Shaping a minibinder against a bacterial YjdM domain protein

The surface our binder covers is a patch of strands and loops, where nonpolar side chains lie beside charged ones and stretches of exposed backbone. It belongs to a bacterial protein, the Protein YjdM C-terminal domain-containing protein, and the sequence here may be just one domain of it.

Target sequence: MAEDRRVWKDAFGNELKDGDSVTAIKDLKVRGSSSVVKVGTKVKNIRLSEGDHDIDCKIEGFGAMQLKSEYIKKA

Starting binder, a helical chain of 87 residues: SAYTKIFDAAMEYRDKYDKEAGLKMMKIIFRQYEYAQSLKSEKEKKELEKKMERLAELAEKKKYKELAEELEKAEKEAEEKMKKANQ

Predicted complex (target, then binder):
Amino acid sequence: MAEDRRVWKDAFGNELKDGDSVTAIKDLKVRGSSSVVKVGTKVKNIRLSEGDHDIDCKIEGFGAMQLKSEYIKKA
Amino acid sequence: SAYTKIFDAAMEYRDKYDKEAGLKMMKIIFRQYEYAQSLKSEKEKKELEKKMERLAELAEKKKYKELAEELEKAEKEAEEKMKKANQ
Repeated sequence: MAEDRRVWKDAFGNELKDGDSVTAIKDLKVRGSSSVVKVGTKVKNIRLSEGDHDIDCKIEGFGAMQLKSEYIKKA
Repeated sequence: SAYTKIFDAAMEYRDKYDKEAGLKMMKIIFRQYEYAQSLKSEKEKKELEKKMERLAELAEKKKYKELAEELEKAEKEAEEKMKKANQ
């Protein structure tokens, strides 16, 4: 593929871009922790990823996280 | 949580059976979450929590049509209560 034409969309079909703010729409399990990122948690300044996940971000209390776009809603 | 179970079922329905219906359910689920956050009465919060647990049971049993019906009913009830609160 010579061009990157992928469009990242939240669970509801809204287009995502680097720097967007999003909200978790369900509880998200954190690998290696008994704590979860609760529904409604706001996440700022996301970075889109081409890998096996959609979003790189930082969440207060959890640090660097990798999320799937299907588990968030654009603010 | 109940929202997670209900959301997972709606996503599965979107992916496997009916994209538009599943997406509609997902939108209702999140609006119910937002409505729950807006409630000030502990009695109303607990009543809504019990309703969401009931919906989560339907979701776990994969009763998608019943789940969709109950979600739409819950949304209409929330809309009516919000109208009264704003009058």

At the outset, the binder's Ser1 and Thr4 hydrogen-bond to target Asp27. Along the binder's first helix, Phe7 rests against target Ile25 and Lys26, Asp8 forms a salt bridge with that lysine, and Met11 meets target Tyr71. From the second helix, Met26 and Lys27 reach target Ala11 and Phe12, respectively, while Phe30 and Tyr33 lie against the strands and adjoining loops. All structures and binding effects described here are computed, and experiments would be needed to confirm them.

What happens if we shorten a side chain on the binder's second helix with p.Phe30Ala? The change is predicted to diminish binding. The phenylalanine ring lies across target Thr23, Ile25 and Lys73, whereas alanine touches only target Phe12, and a hydrogen bond from binder Ser1 to target Asp27 also goes. A methyl group probably covers too little of this surface, so we keep Phe30.

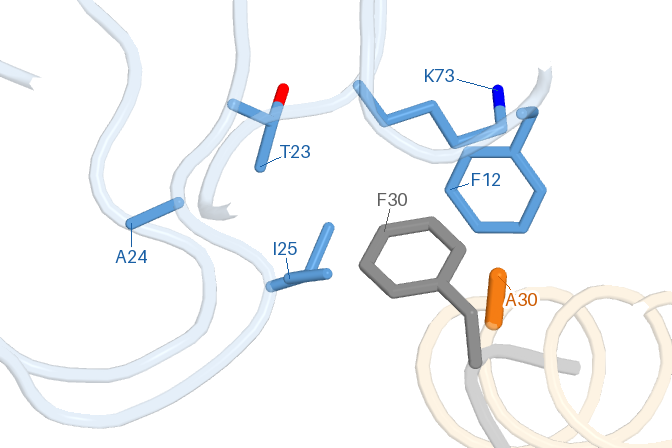
The p.Phe30Ala site, with the old side chain in gray, the new one in orange, and target Phe12, Thr23, Ile25 and Lys73 in blue. Here and below, any dashes link polar atoms that lie close in one sampled model; the description keeps to bonds found in a majority of the models.

How does p.Ser1Lys fare, at the very beginning of the binder? It is predicted to be damaging, and we leave it behind. Serine hydrogen-bonds to target Asp27 through both backbone and side chain. Lysine might seem a natural partner for an aspartate, but this candidate yields no reliable bound arrangement from which to read a cause.

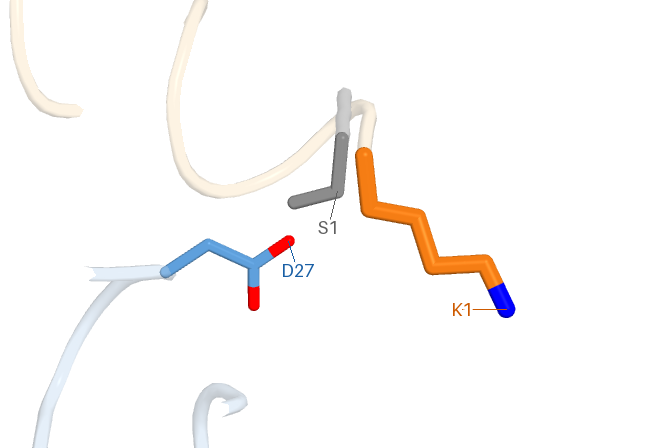
The change p.Ser1Lys beside target Asp27.

What about p.Arg14Thr, on the first helix? Predicted binding diminishes, so Arg14 stays. The arginine only grazes target Ala11 and Glu70, but threonine makes no lasting contact, and binder Met26 loses its hold on target Ala11. The long, positive side chain may help settle this edge of the interface near the acidic Glu70.

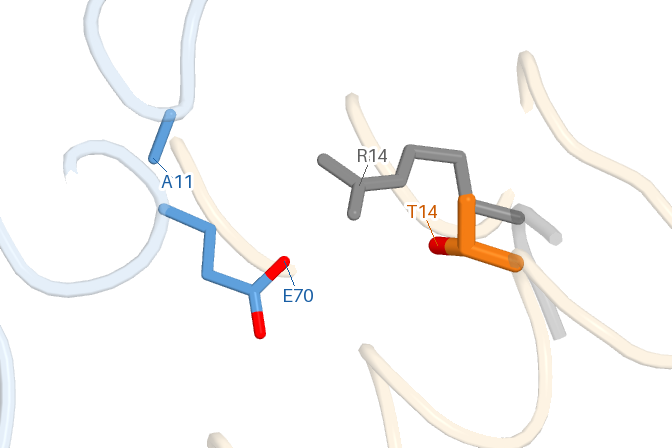
The change p.Arg14Thr with target Ala11 and Glu70.

Back at the first position, what would you expect from p.Ser1Arg? This too is predicted to be damaging. Arginine gives up serine's hydrogen bonds to target Asp27, and binder Thr4 loses its contacts with target Lys26 and Asp27. Binder Tyr3 gains contacts with target Lys26 and the Ile25 backbone, apparently too little to compensate. A long, positive residue seems to unsettle this end, and we retain serine.

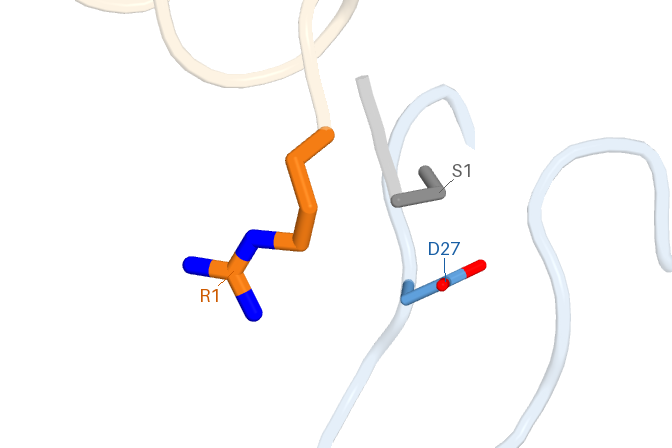
A close view of p.Ser1Arg and target Asp27.

Suppose we put a ring near the start of the first helix, with p.Thr4Tyr? The candidate is predicted to diminish binding sharply and is dropped. Threonine nestles against target Lys26 and hydrogen-bonds to the backbone of target Asp27. Tyrosine may be too large for that spot, although the modelled complex is too uncertain to show it.

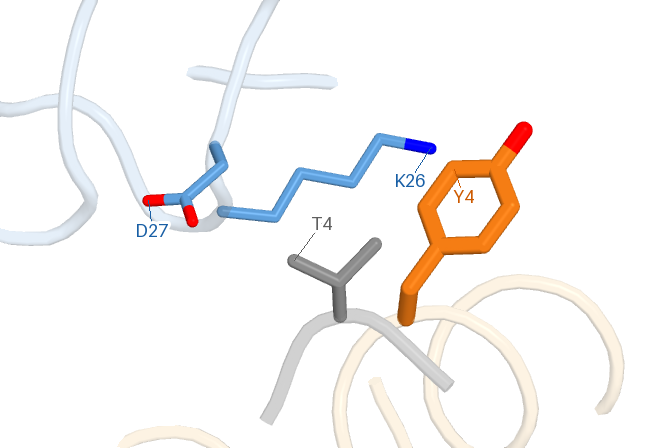
The change p.Thr4Tyr with target Lys26 and Asp27.

And a smaller residue there, p.Thr4Ser? It is predicted to be tolerated, with binding about level. Serine only brushes target Lys26, Asp27 and Val39, while binder Arg14 gains a hydrogen bond to the backbone of target Ala11. Threonine's contacts can apparently be loosened if the replacement is small. With no clear gain, we keep Thr4.

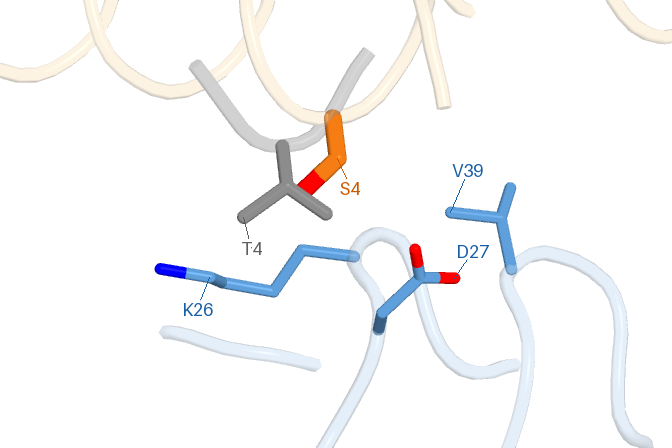
The change p.Thr4Ser among target Lys26, Asp27 and Val39.

What does exchanging one hydrophobic residue for another do in p.Phe30Leu? The prediction is diminished binding. Leucine still meets target Lys73 but misses Thr23 and Ile25, and a new hydrogen bond from binder Arg14 to the target Ala11 backbone does not make up the difference. Together with alanine, this suggests that the breadth of the ring matters. Phe30 remains.

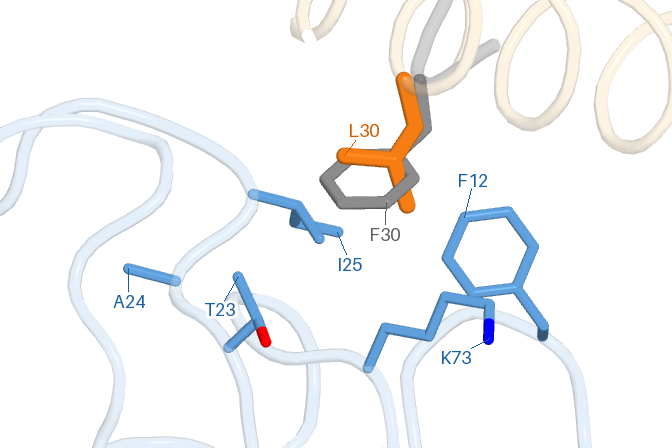
The change p.Phe30Leu with target Phe12, Thr23, Ile25 and Lys73.

How does the first helix respond to a positive charge, p.Thr4Arg? This is predicted to be severely damaging, and we discard it. Threonine sits snugly by target Lys26 and Asp27, but with arginine the binder cannot be placed with any certainty. Bulk would explain both this and the tyrosine result, and repulsion from Lys26 might add to it.

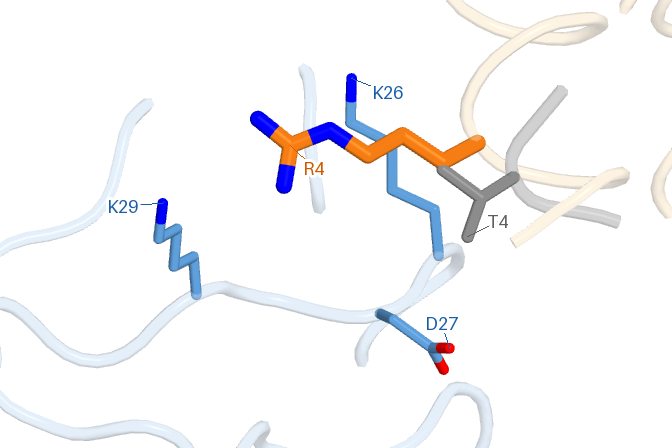
The change p.Thr4Arg near target Lys26, Asp27 and Lys29.

What follows from p.Tyr33Ser, on the second helix? Predicted binding is essentially unchanged. Tyrosine lies against target Val39 and Gly40 and hydrogen-bonds to the Val39 backbone, and serine does none of this. However, binder Tyr3 now meets target Val39, and binder Arg14 bonds to the target Ala11 backbone. Either these offset the loss or the tyrosine contributes little overall. We do not adopt the change.

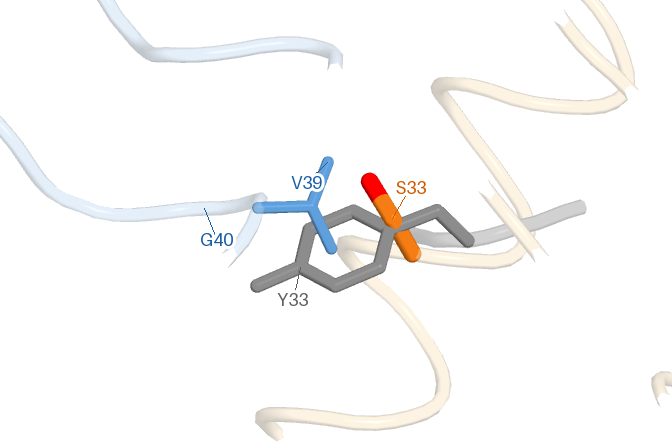
The change p.Tyr33Ser beside target Val39 and Gly40.

What if an acid on the first helix grows by one carbon, in p.Asp8Glu? The change is predicted to be tolerated. Glutamate keeps the salt bridge to target Lys26 and adds some packing against it, without evident benefit. The charge pairing seems to work at either length, and Asp8 stays.

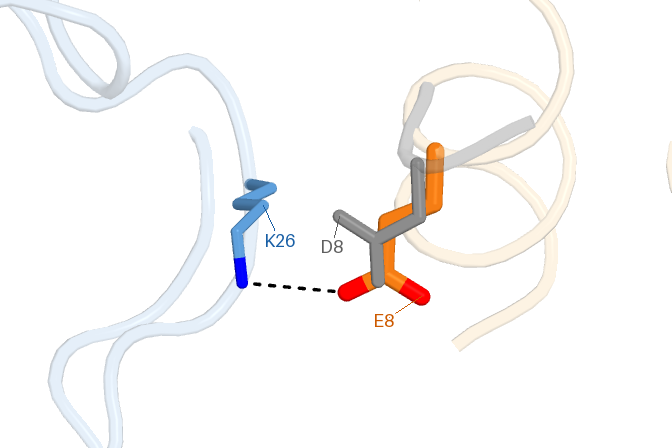
A close view of p.Asp8Glu and target Lys26.

Does p.Asn86Ala, on the fourth helix, alter anything? Its predicted effect is neutral. Neither asparagine nor alanine holds a contact with the target, which probably explains the indifference. The starting binder is still the best design so far.

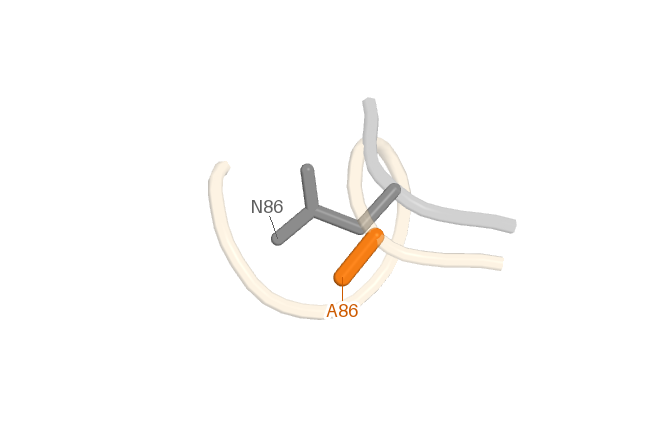
The p.Asn86Ala site, with the old binder laid onto the new pose and no target residue near enough to draw.

Where does p.Tyr33Leu take us? It is predicted to boost binding greatly, and this candidate becomes the best design so far. Leucine gives up the hydrogen bond to the target Val39 backbone but stays against Val39 and Gly40. Elsewhere, binder Tyr3 meets target Val39, and binder Arg14 and Gln37 hydrogen-bond to the backbones of target Ala11 and Gly40, respectively.

Serine at this position brings the same Tyr3 and Arg14 contacts without a gain, so those alone are unlikely to be the reason. More plausibly, leucine preserves nonpolar packing while being compact enough to let Gln37 reach the target. We carry Leu33 forward.

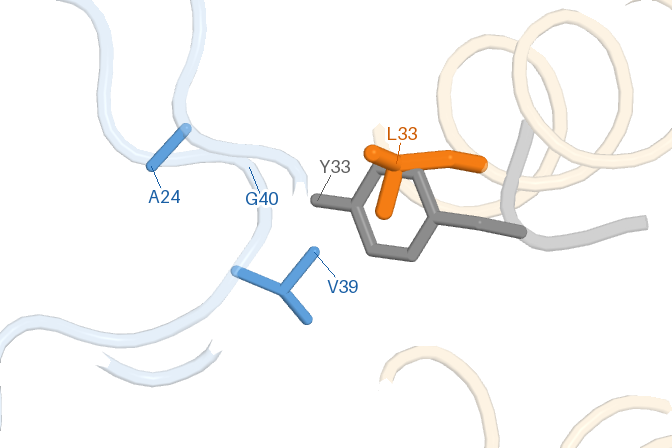
The change p.Tyr33Leu with target Ala24, Val39 and Gly40.

On this new background, what comes of reversing a charge with p.Glu69Lys? It is predicted to be tolerated, without advantage. This fourth-helix position has no persistent contact with the target as either residue, so its charge probably matters little to the interface. We keep Glu69.

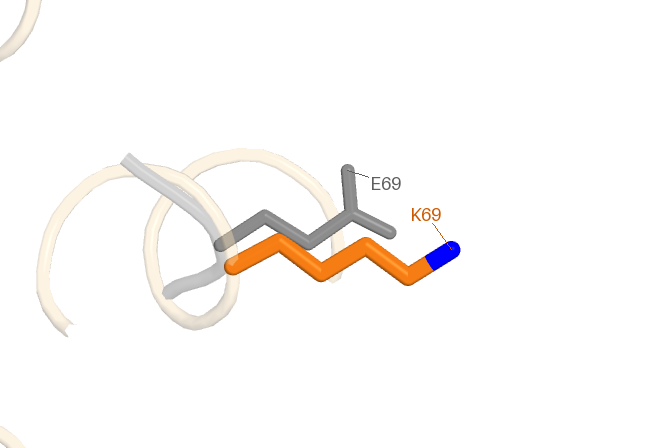
The p.Glu69Lys site, with no target residue near enough to draw.

And removing a charge from the second helix, with p.Lys27Gln? Binding is expected to stay much the same. Glutamine leans on target Phe12 as lysine does, although binder Phe30 loses the contact it has with that ring in the best design so far. The positive charge appears dispensable, but there is no gain to carry forward.

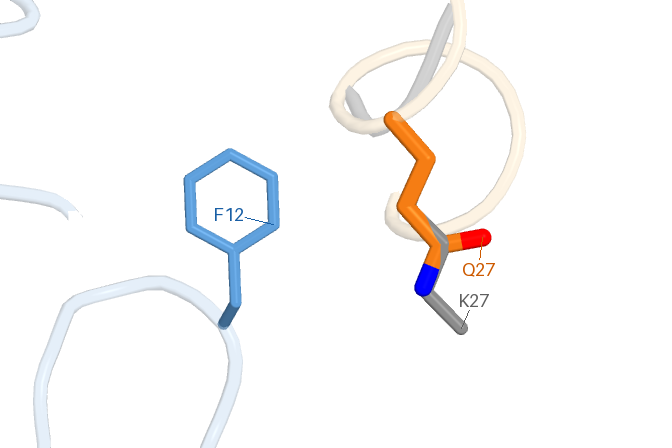
The change p.Lys27Gln beside target Phe12.

Does p.Lys27Arg behave any differently? No, it is also predicted to be tolerated. Arginine rests on target Phe12, and binder Phe30 again loses touch with that residue. Lysine, glutamine and arginine all have methylene groups to lay against a ring, which may be all this position needs. Lys27 stays.

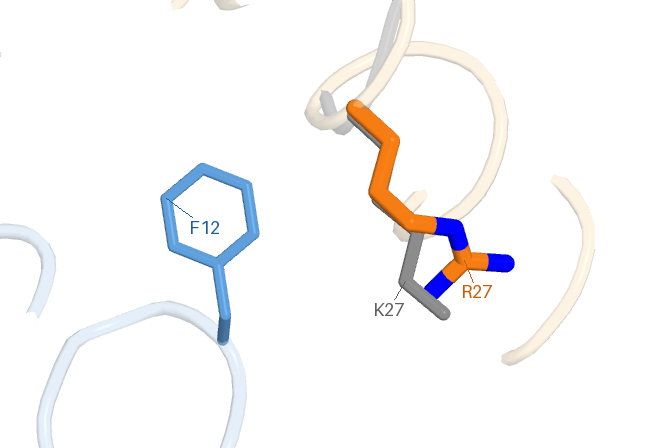
A close view of p.Lys27Arg and target Phe12.

What if the first residue has no side chain, as in p.Ser1Gly? Predicted binding holds about steady, and we retain serine. In the best design so far, Ser1 bonds to target Asp27 only through its backbone, and glycine just skims that residue. The earlier losses with lysine and arginine may therefore reflect added length or charge more than the absence of serine, though those candidates still had Tyr33.

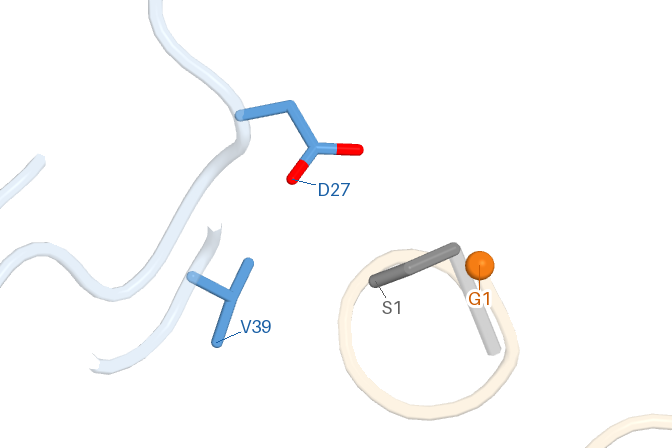
The change p.Ser1Gly with target Asp27 and Val39.

How about trading a ring for a flexible chain on the first helix, p.Phe7Met? This is predicted to be advantageous, and Met7 joins Leu33 in the best design so far. Methionine sits against target Ile25 just as phenylalanine does. Binder Met11 regains its contact with target Tyr71, while binder Arg14 loses its bond to target Ala11 and binder Phe30 leaves target Phe12. Flexibility may let the helix seat more comfortably, but these mixed shifts do not fully explain the gain.

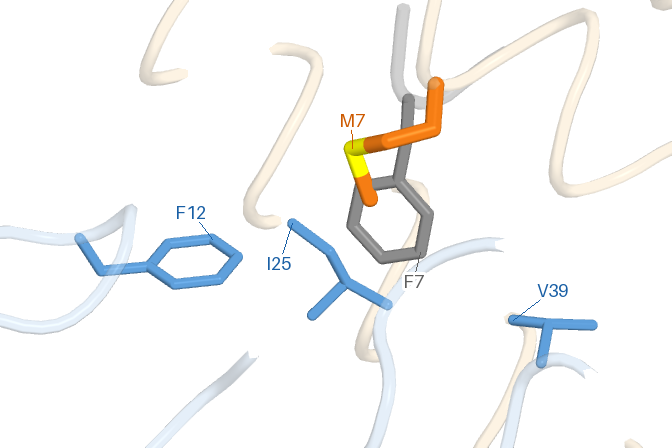
The change p.Phe7Met among target Phe12, Ile25 and Val39.

What do you make of p.Thr4Ile, which keeps threonine's branched shape? It is predicted to diminish binding, so Thr4 stays. By now, threonine touches target Lys26 and Asp27 and hydrogen-bonds to both the backbone and side chain of Asp27. Isoleucine merely rests against Asp27. Binder Ser1 and Tyr3 lose their contacts with target Asp27 and Val39, and binder Met11 trades target Tyr71 for Lys26. Since serine is the only tolerated replacement tried, a small, polar residue appears to suit this site.

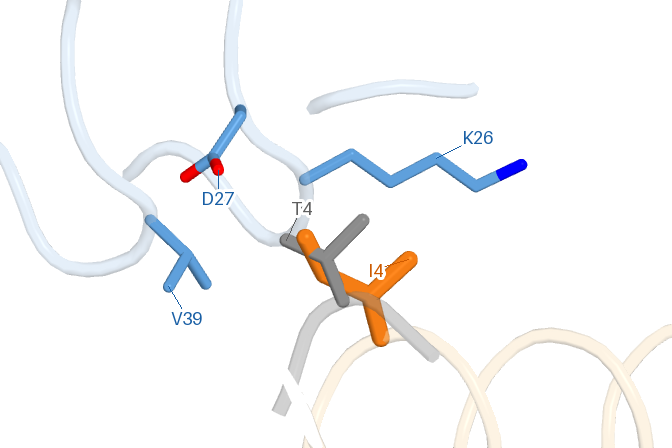
The change p.Thr4Ile with target Lys26, Asp27 and Val39.

What happens next door, with p.Tyr3Val? The change is predicted to be tolerated, with no real shift either way. Valine meets target Val39 as tyrosine does, suggesting that a modest nonpolar surface suffices here. We keep Tyr3.

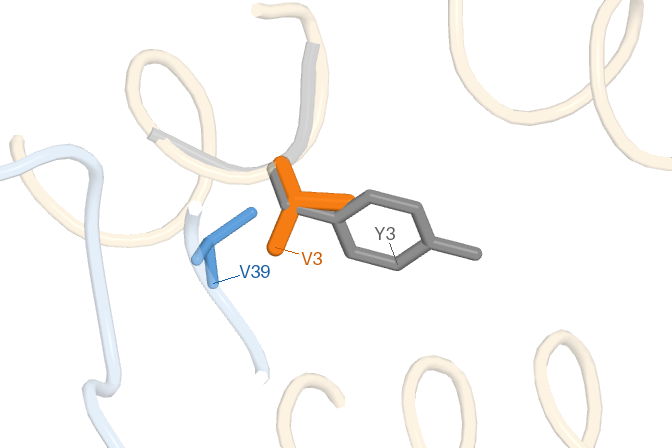
The change p.Tyr3Val beside target Val39.

The best design overall carries p.Phe7Met/p.Tyr33Leu. It is predicted to bind far better than the starting binder, and its interface is modelled with confidence.

Final sequence: SAYTKIMDAAMEYRDKYDKEAGLKMMKIIFRQLEYAQSLKSEKEKKELEKKMERLAELAEKKKYKELAEELEKAEKEAEEKMKKANQ

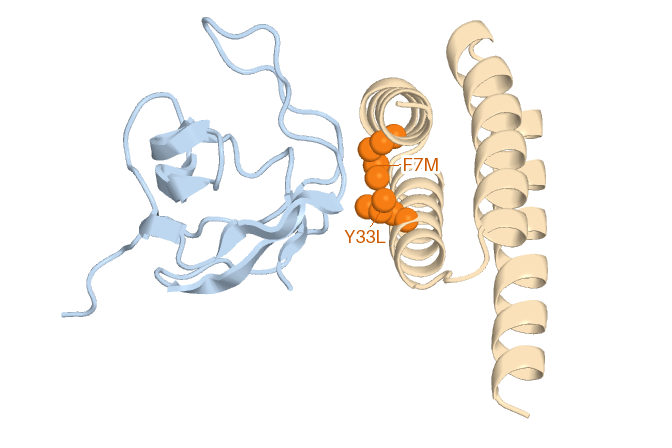
The whole final complex, with the target in pale blue, the binder in pale orange and the side chains that differ from the start as orange spheres.

So what does this target want from a binder? The predictions favor a nonpolar center with well-matched shapes: a broad ring at binder position 30 across target Thr23, Ile25 and Lys73, leucine at 33 against target Val39 and Gly40, and methionine at 7 on target Ile25. Around it, they favor a small hydroxyl-bearing residue at binder position 4 beside target Asp27, and arginine at 14, which ends up in a salt bridge with target Glu70. Either acid serves at position 8 opposite target Lys26, and binder Gln37 adds a hydrogen bond to the target Gly40 backbone.

Binder positions 3 and 27 accept the alternatives tried, which preserve packing on target Val39 and Phe12, and the fourth-helix changes make little predicted difference. The things to avoid, by these predictions, are shrinking Phe30, shortening Arg14 to threonine, placing a long, positive side chain at position 1, and crowding position 4 with a residue larger than threonine.